Recognition of a PadR-Family Regulator by a Helical Minibinder

The surface covered by the binder ran from a group of helices, bearing tyrosines and basic side chains, to neighboring strands with an exposed tryptophan. It belonged to a PadR-family DNA-binding transcriptional regulator from Eubacteriales. The structures and outcomes described here were predicted by computation, and none was tested experimentally.

Target sequence: MEAKLVTEMSRGYLQLIVLELLDEPIHGYGLLKKLREIGYDSVEANTLYPLLCRFEKNDWAQSQWLLTEGQPQKQYKITETGSEIRRQLNYLWEQQCEIMKKVKGRLDD

Starting binder sequence: SEEELEKILEMALNGEDKDVVVEKLKEYLKDFSEEAAFDIIGDIIAAVQEQLEGDDDDDDDEEEKEELIEALEELRKYIILYKRAKQ

The 87-residue binder initially laid its third helix across this surface, while the preceding loop met target Q71 and P72. Each variant was made from the incumbent, the best design so far, and compared with it. All substitutions were in the binder.

1. G54→D added a carboxylate to helix 3, where the glycine had no steady contact with the target. The substitution likely left complex formation about the same, and the incumbent stayed. The variant could not be placed reliably on the target, so the aspartate's contacts remained unknown.

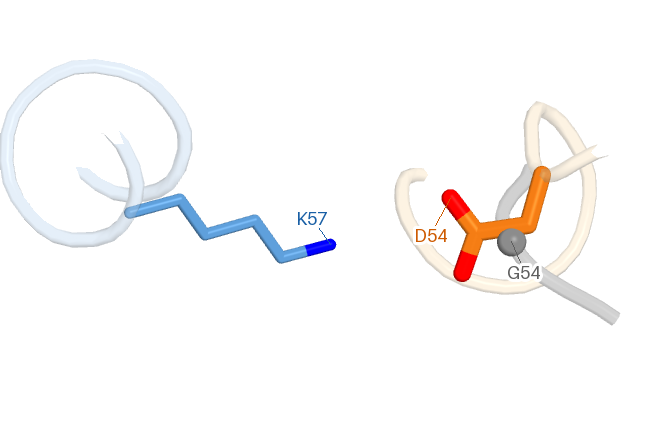
G54→D near target K57, with old side chains in gray, new ones in orange and target residues in blue. Each close-up shows one of several predicted models, with close polar atoms joined by dashes; the text counts only contacts that most of the models share.

2. R84→W replaced an arginine of helix 4 that had no lasting target contact. The predicted verdict was a loss. No dependable model of the complex emerged, and the original contacts did not explain the result.

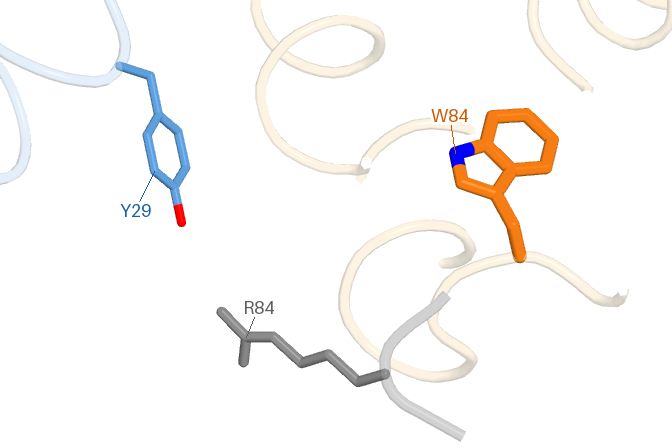
R84→W, overlaid on the earlier design's pose, with target Y29.

3. D31→I, E35→D, D43→I and A46→L came together. The backbone of binder D31 had hydrogen-bonded to target Q71, and E35 to target H27 while resting on Y29. Binder D43 had hydrogen-bonded to target Y76 beside Y49, and A46 had lain against target Y49 and P50. Versus the incumbent, the variant was predicted to bind worse. Its placement was uncertain; lost polar bonds or crowding by leucine could have contributed.

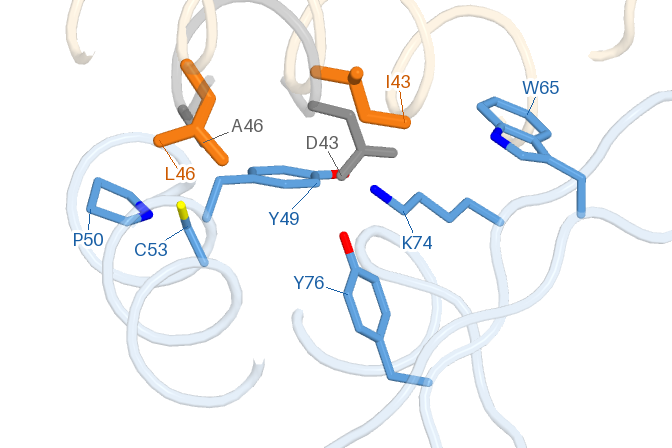
D43→I and A46→L with target Y49, P50, C53, W65, K74 and Y76.

4. G42→I put a branched side chain in helix 3, where glycine had just grazed target Y49. Once it was introduced, the modelled interaction weakened. No reliable arrangement was found. Isoleucine, which branches close to the backbone, may have fitted poorly beside the tyrosine.

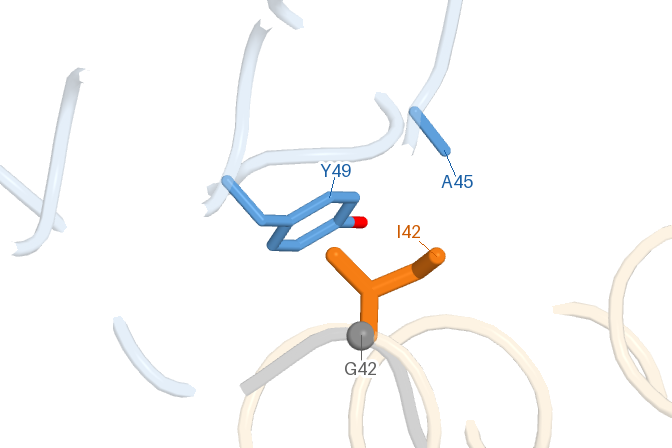
G42→I, overlaid on the earlier design's pose, with target A45 and Y49.

5. F38→A was paired with G42→N. The phenylalanine had nestled among target Y29, L32, A45 and Y49, the last of which the glycine skimmed. The pair likely disfavored complex formation. The binding mode was unresolved; removing the ring plausibly cost nonpolar contact, although neither substitution was tried alone.

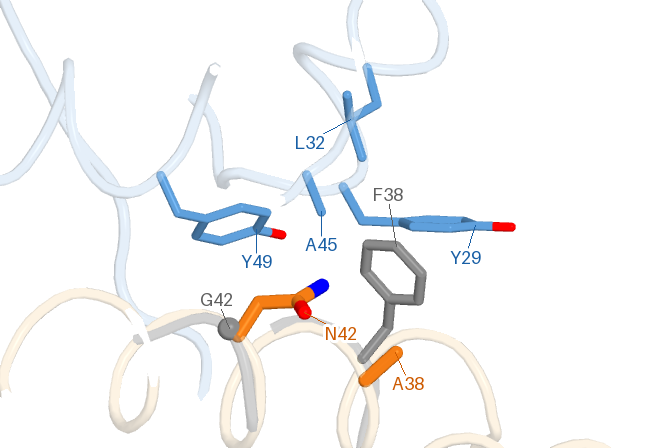
F38→A and G42→N with target Y29, L32, A45 and Y49.

6. E50→V exchanged a helix 3 glutamate that had leaned on target C53 and K57 and formed a salt bridge with the lysine. The predicted verdict was a large gain, and the variant became the incumbent. Valine contacted target P50, C53, R54 and K57. Binder E53 gained a salt bridge to target R54, while binder D39 added a hydrogen bond to the target G28 backbone and contact with Y29. Despite its flanking charges, this site apparently preferred a compact nonpolar group, which could cover proline, cysteine and the hydrocarbon stems of the basic residues.

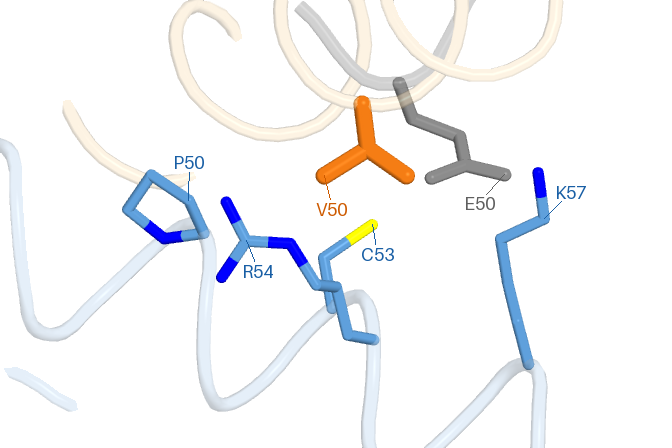
E50→V with target P50, C53, R54 and K57.

7. F32→V, D39→E, V50→S and E73→D were combined. Binder F32 had touched target Q71 and P72, V50 had covered the patch around target C53, and E73 had hydrogen-bonded to target N46. Binder D39, lying against target H27, had hydrogen-bonded to target Y49 and the backbone of G28 and Y29. Against the incumbent, predicted binding was far worse. No trustworthy complex resulted. A longer acid at position 39 and a polar group at 50 were both plausible causes.

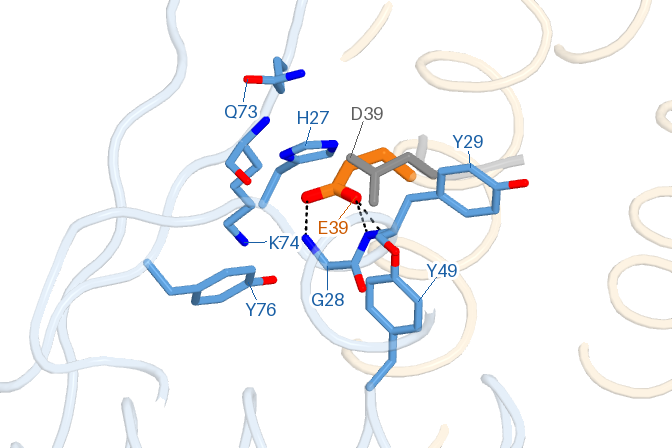
D39→E with target H27, G28, Y29, Y49, Q73, K74 and Y76.

8. D39→N alone converted the carboxylate bonded to target G28, Y29 and Y49 into an amide of similar size. With this substitution, the modelled interaction weakened greatly, and the binder's position became uncertain. Asparagine lacks the charge and replaces an accepting oxygen with a donor group, so the result suggested that the target's backbone NH groups and tyrosine hydroxyl called for a carboxylate.

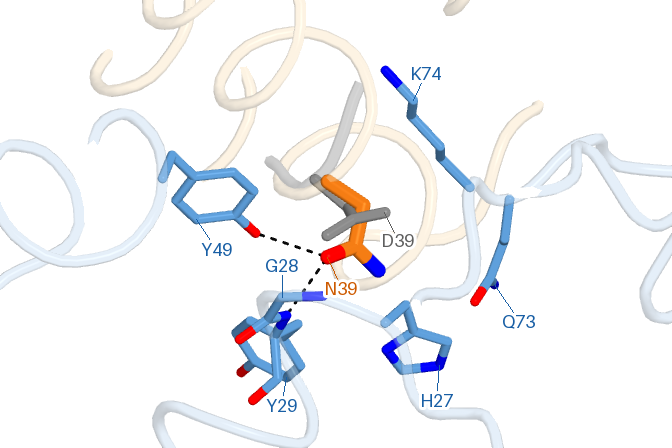
D39→N with target H27, G28, Y29, Y49, Q73 and K74.

9. F38→M, D43→N, Q49→S and E73→P came next. Binder F38 had occupied the hollow beside target Y29, and D43 had touched target Y49 and K74 while bonding to Y76. Binder Q49 had brushed target N46 and P50, and E73 had bonded to that asparagine. The set likely disfavored complex formation strongly. Methionine reached only target Y29, asparagine kept the Y76 bond and met W65, and serine and proline made no steady contact. Helix 4 gained contacts with target W65 and Q71, but binder D39 lost its bond to target G28. Proline may have distorted that helix and shifted the binder, though no cause was isolated.

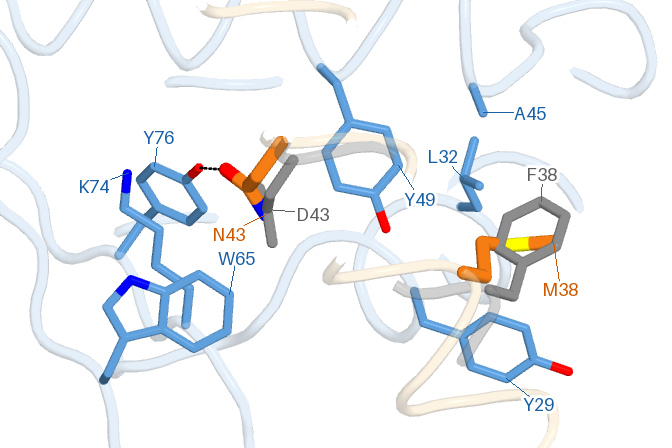
D43→N and F38→M with target Y29, L32, A45, Y49, W65, K74 and Y76.

10. Y28→V, F32→M, S33→N and V50→G were made together. Binder Y28 had grazed target P72, F32 had rested on target Q71 and P72, S33 had hydrogen-bonded to that glutamine, and V50 had covered the C53 patch. The predicted verdict was a heavy loss, with no credible placement. Glycine offers no covering side chain and tends to destabilize helices, making it a reasonable but unproven suspect.

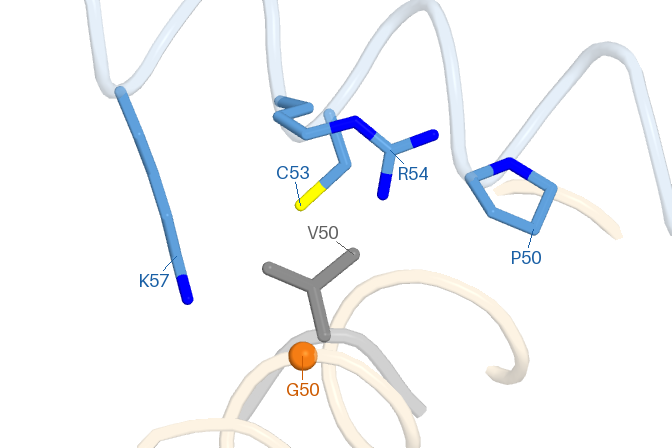
V50→G with target P50, C53, R54 and K57.

11. D31→E, D39→N, D43→S and A46→I formed the next variant. Binder D31 had only skimmed target Q71, whereas D39 had bonded to target G28, Y29 and Y49, D43 had bonded to target Y76, and A46 had sat against target Y49 and P50. Relative to the incumbent, it was expected to bind far worse. Its contacts could not be established. D39→N had been very damaging alone and could have accounted for the result.

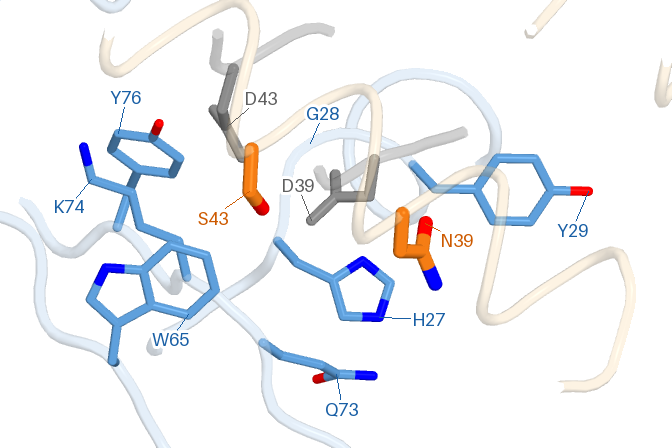
D39→N and D43→S with target H27, G28, Y29, W65, Q73, K74 and Y76.

12. E2→V and L9→E in helix 1 accompanied F32→V and G54→D. Binder E2 had brushed target W65 and F32 had lain on target Q71 and P72, while L9 and G54 had no steady partners. Once these were introduced, the modelled interaction strengthened, and the variant became the incumbent. Binder V2 settled against target W65 and L67, and E9 made a hydrogen bond to W65 and a salt bridge to target K74. Binder V32 retained target P72, and D54 paired with target R54 and K57, although binder E73 lost its bond to target N46. Better cover of the tryptophan and complementary charges probably helped. Since G54→D had been neutral in the starting design, any benefit from it may have depended on other substitutions.

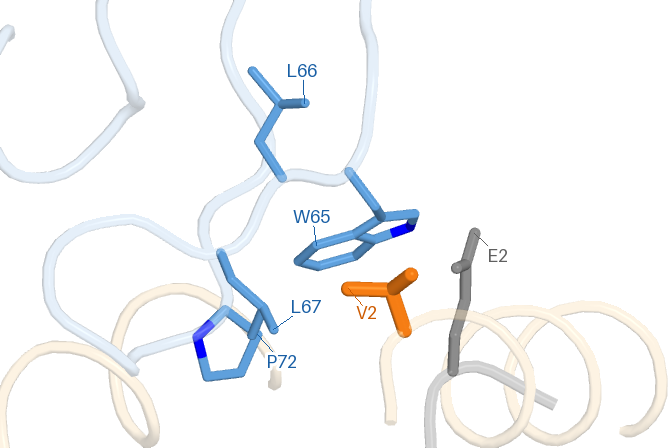
E2→V with target W65, L66, L67 and P72.

13. V32→I enlarged the side chain on target P72, and E53→V replaced the salt-bridge partner of target R54. Together they likely disfavored complex formation. Isoleucine kept the proline contact, but valine hardly reached the arginine, and binder E35 lost its hydrogen bond to target H27. The missing charge pair was the likelier explanation.

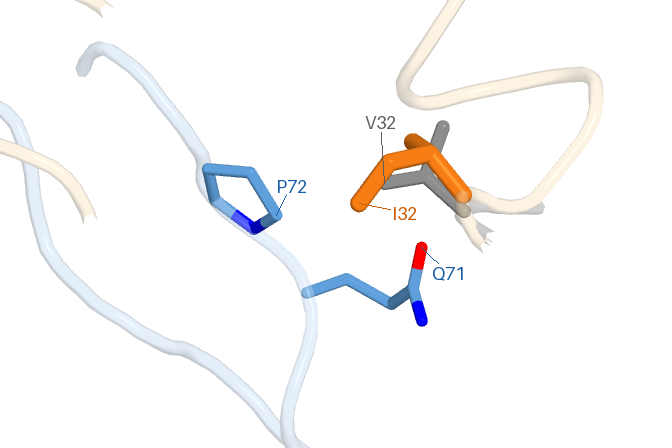
V32→I with target Q71 and P72.

14. A36→W and D39→Q altered an alanine lightly touching target Q71 and P72 and the aspartate bonded to target G28, Y29 and Y49. The predicted verdict was a large loss. Tryptophan spread over target H27, Q71 and Q73, but glutamine merely contacted Y29, without the aspartate's hydrogen bonds. Bonds from binder S33 to target Q71 and from binder E35 to target H27 also disappeared. The added aromatic surface apparently could not replace this polar network, and may have disrupted it.

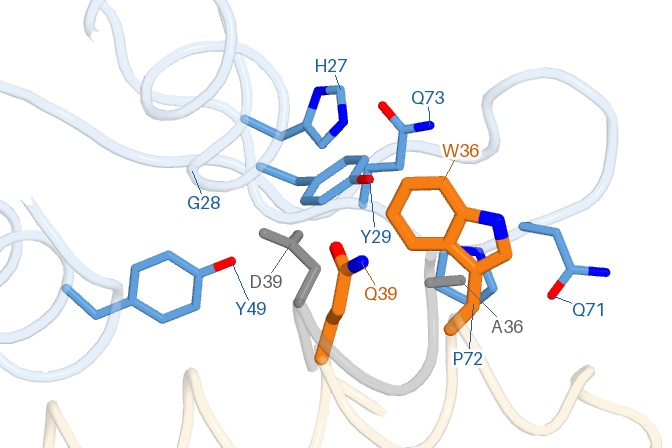
D39→Q and A36→W with target H27, G28, Y29, Y49, Q71, P72 and Q73.

15. L13→A trimmed a helix 1 residue with no steady target contact, while S33→T changed the loop serine bonded to target Q71 through backbone and side chain. Versus the incumbent, the variant was predicted to bind better, and it took over. Threonine preserved the serine's contacts, and alanine made none. Binder Q51 gained a hydrogen bond to target K57, while binder E35 lost its bond to target H27. These contacts did not clearly explain the improvement.

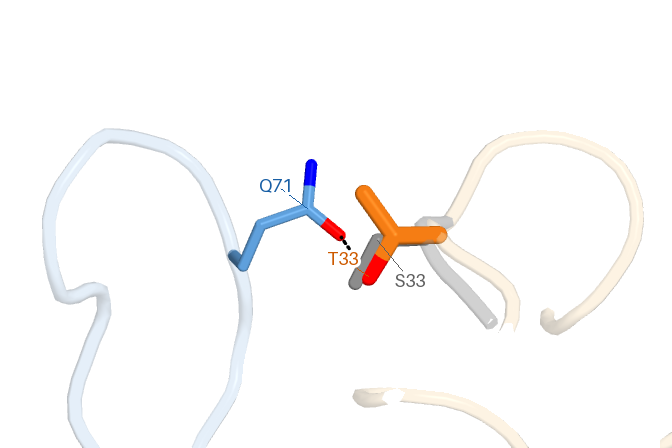
S33→T with target Q71.

16. A36→T, I40→V, G42→N and Q51→E all fell in helix 3. The alanine had touched target Q71, the isoleucine W65 and P72, and the glycine, faintly, Y49; the glutamine had hydrogen-bonded to target K57. With these in place, the modelled interaction strengthened, giving a new incumbent. Threonine hydrogen-bonded to target Q71 and reached P72, valine kept W65, asparagine lay against Y49, and glutamate formed a salt bridge with K57. These additions presumably outweighed the lost bond between binder D43 and target Y76, though no single substitution could be credited.

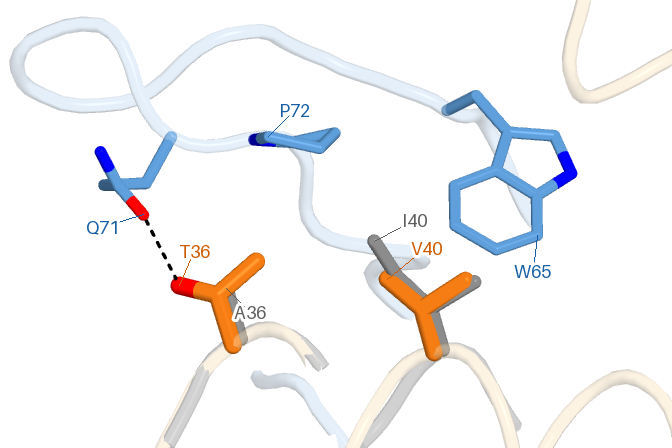
A36→T and I40→V with target W65, Q71 and P72.

17. F38→Y added a hydroxyl to the ring resting on target Y29, and D43→N neutralized the residue touching target Y49, W65 and K74. The pair likely left complex formation essentially unaffected, and the incumbent stayed. Tyrosine additionally reached target A45, while asparagine kept the same neighbors. The charge at binder position 43 thus seemed dispensable here, unlike that at 39.

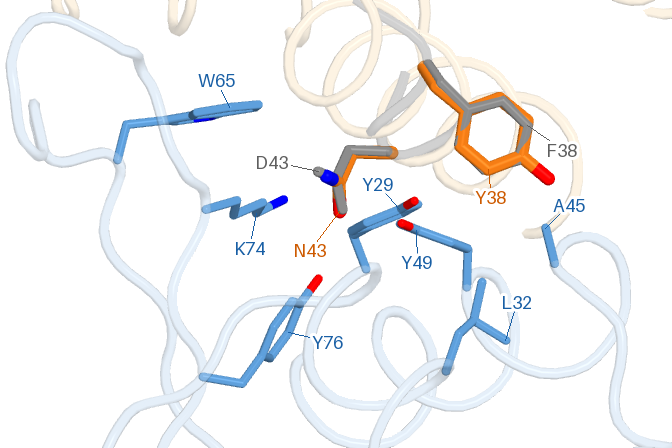
D43→N and F38→Y with target Y29, L32, A45, Y49, W65, K74 and Y76.

The best design was variant 16, which carried forward the substitutions of variants 6, 12 and 15. It was predicted to bind far better than the starting design, through a confidently modelled interface.

Final binder sequence: SVEELEKIEEMAANGEDKDVVVEKLKEYLKDVTEETAFDVINDIIAAVQVELEDDDDDDDDEEEKEELIEALEELRKYIILYKRAKQ

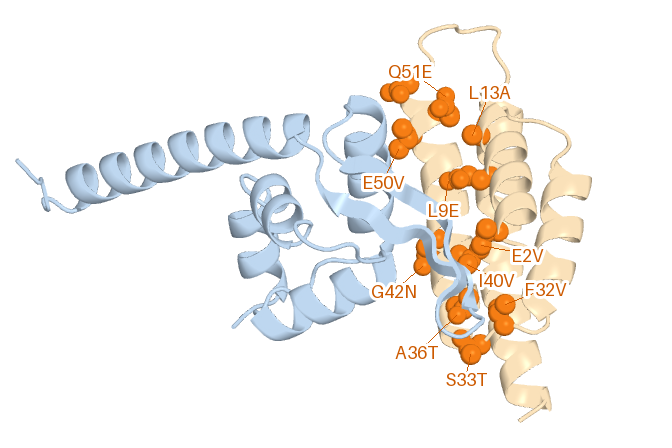
The final complex, with the target in pale blue, the binder in pale orange and side chains that differ from the start as orange spheres.

The predictions favored, most clearly, an aspartate at binder position 39, bonded to target Y49 and the Y29 backbone, and a compact nonpolar valine at position 50, covering target P50, C53 and K57. Evidence from combined substitutions also supported acids at binder positions 51, 53 and 54 facing target R54 and K57, an aromatic ring at 38 against target Y29, and small hydroxyl-bearing residues at 33 and 36 beside target Q71. On the strands, the preferred design set valines at 2 and 40 against target W65, a valine at 32 on target P72, and a glutamate at 9 bridging target W65 and K74.

The predictions argued against asparagine at binder position 39, isoleucine at 42 and tryptophan at 84, each tried alone. With less certainty, they also disfavored longer side chains at 39, serine or glycine at 50, loss of the ring at 38 or the acid at 53, and proline at 73.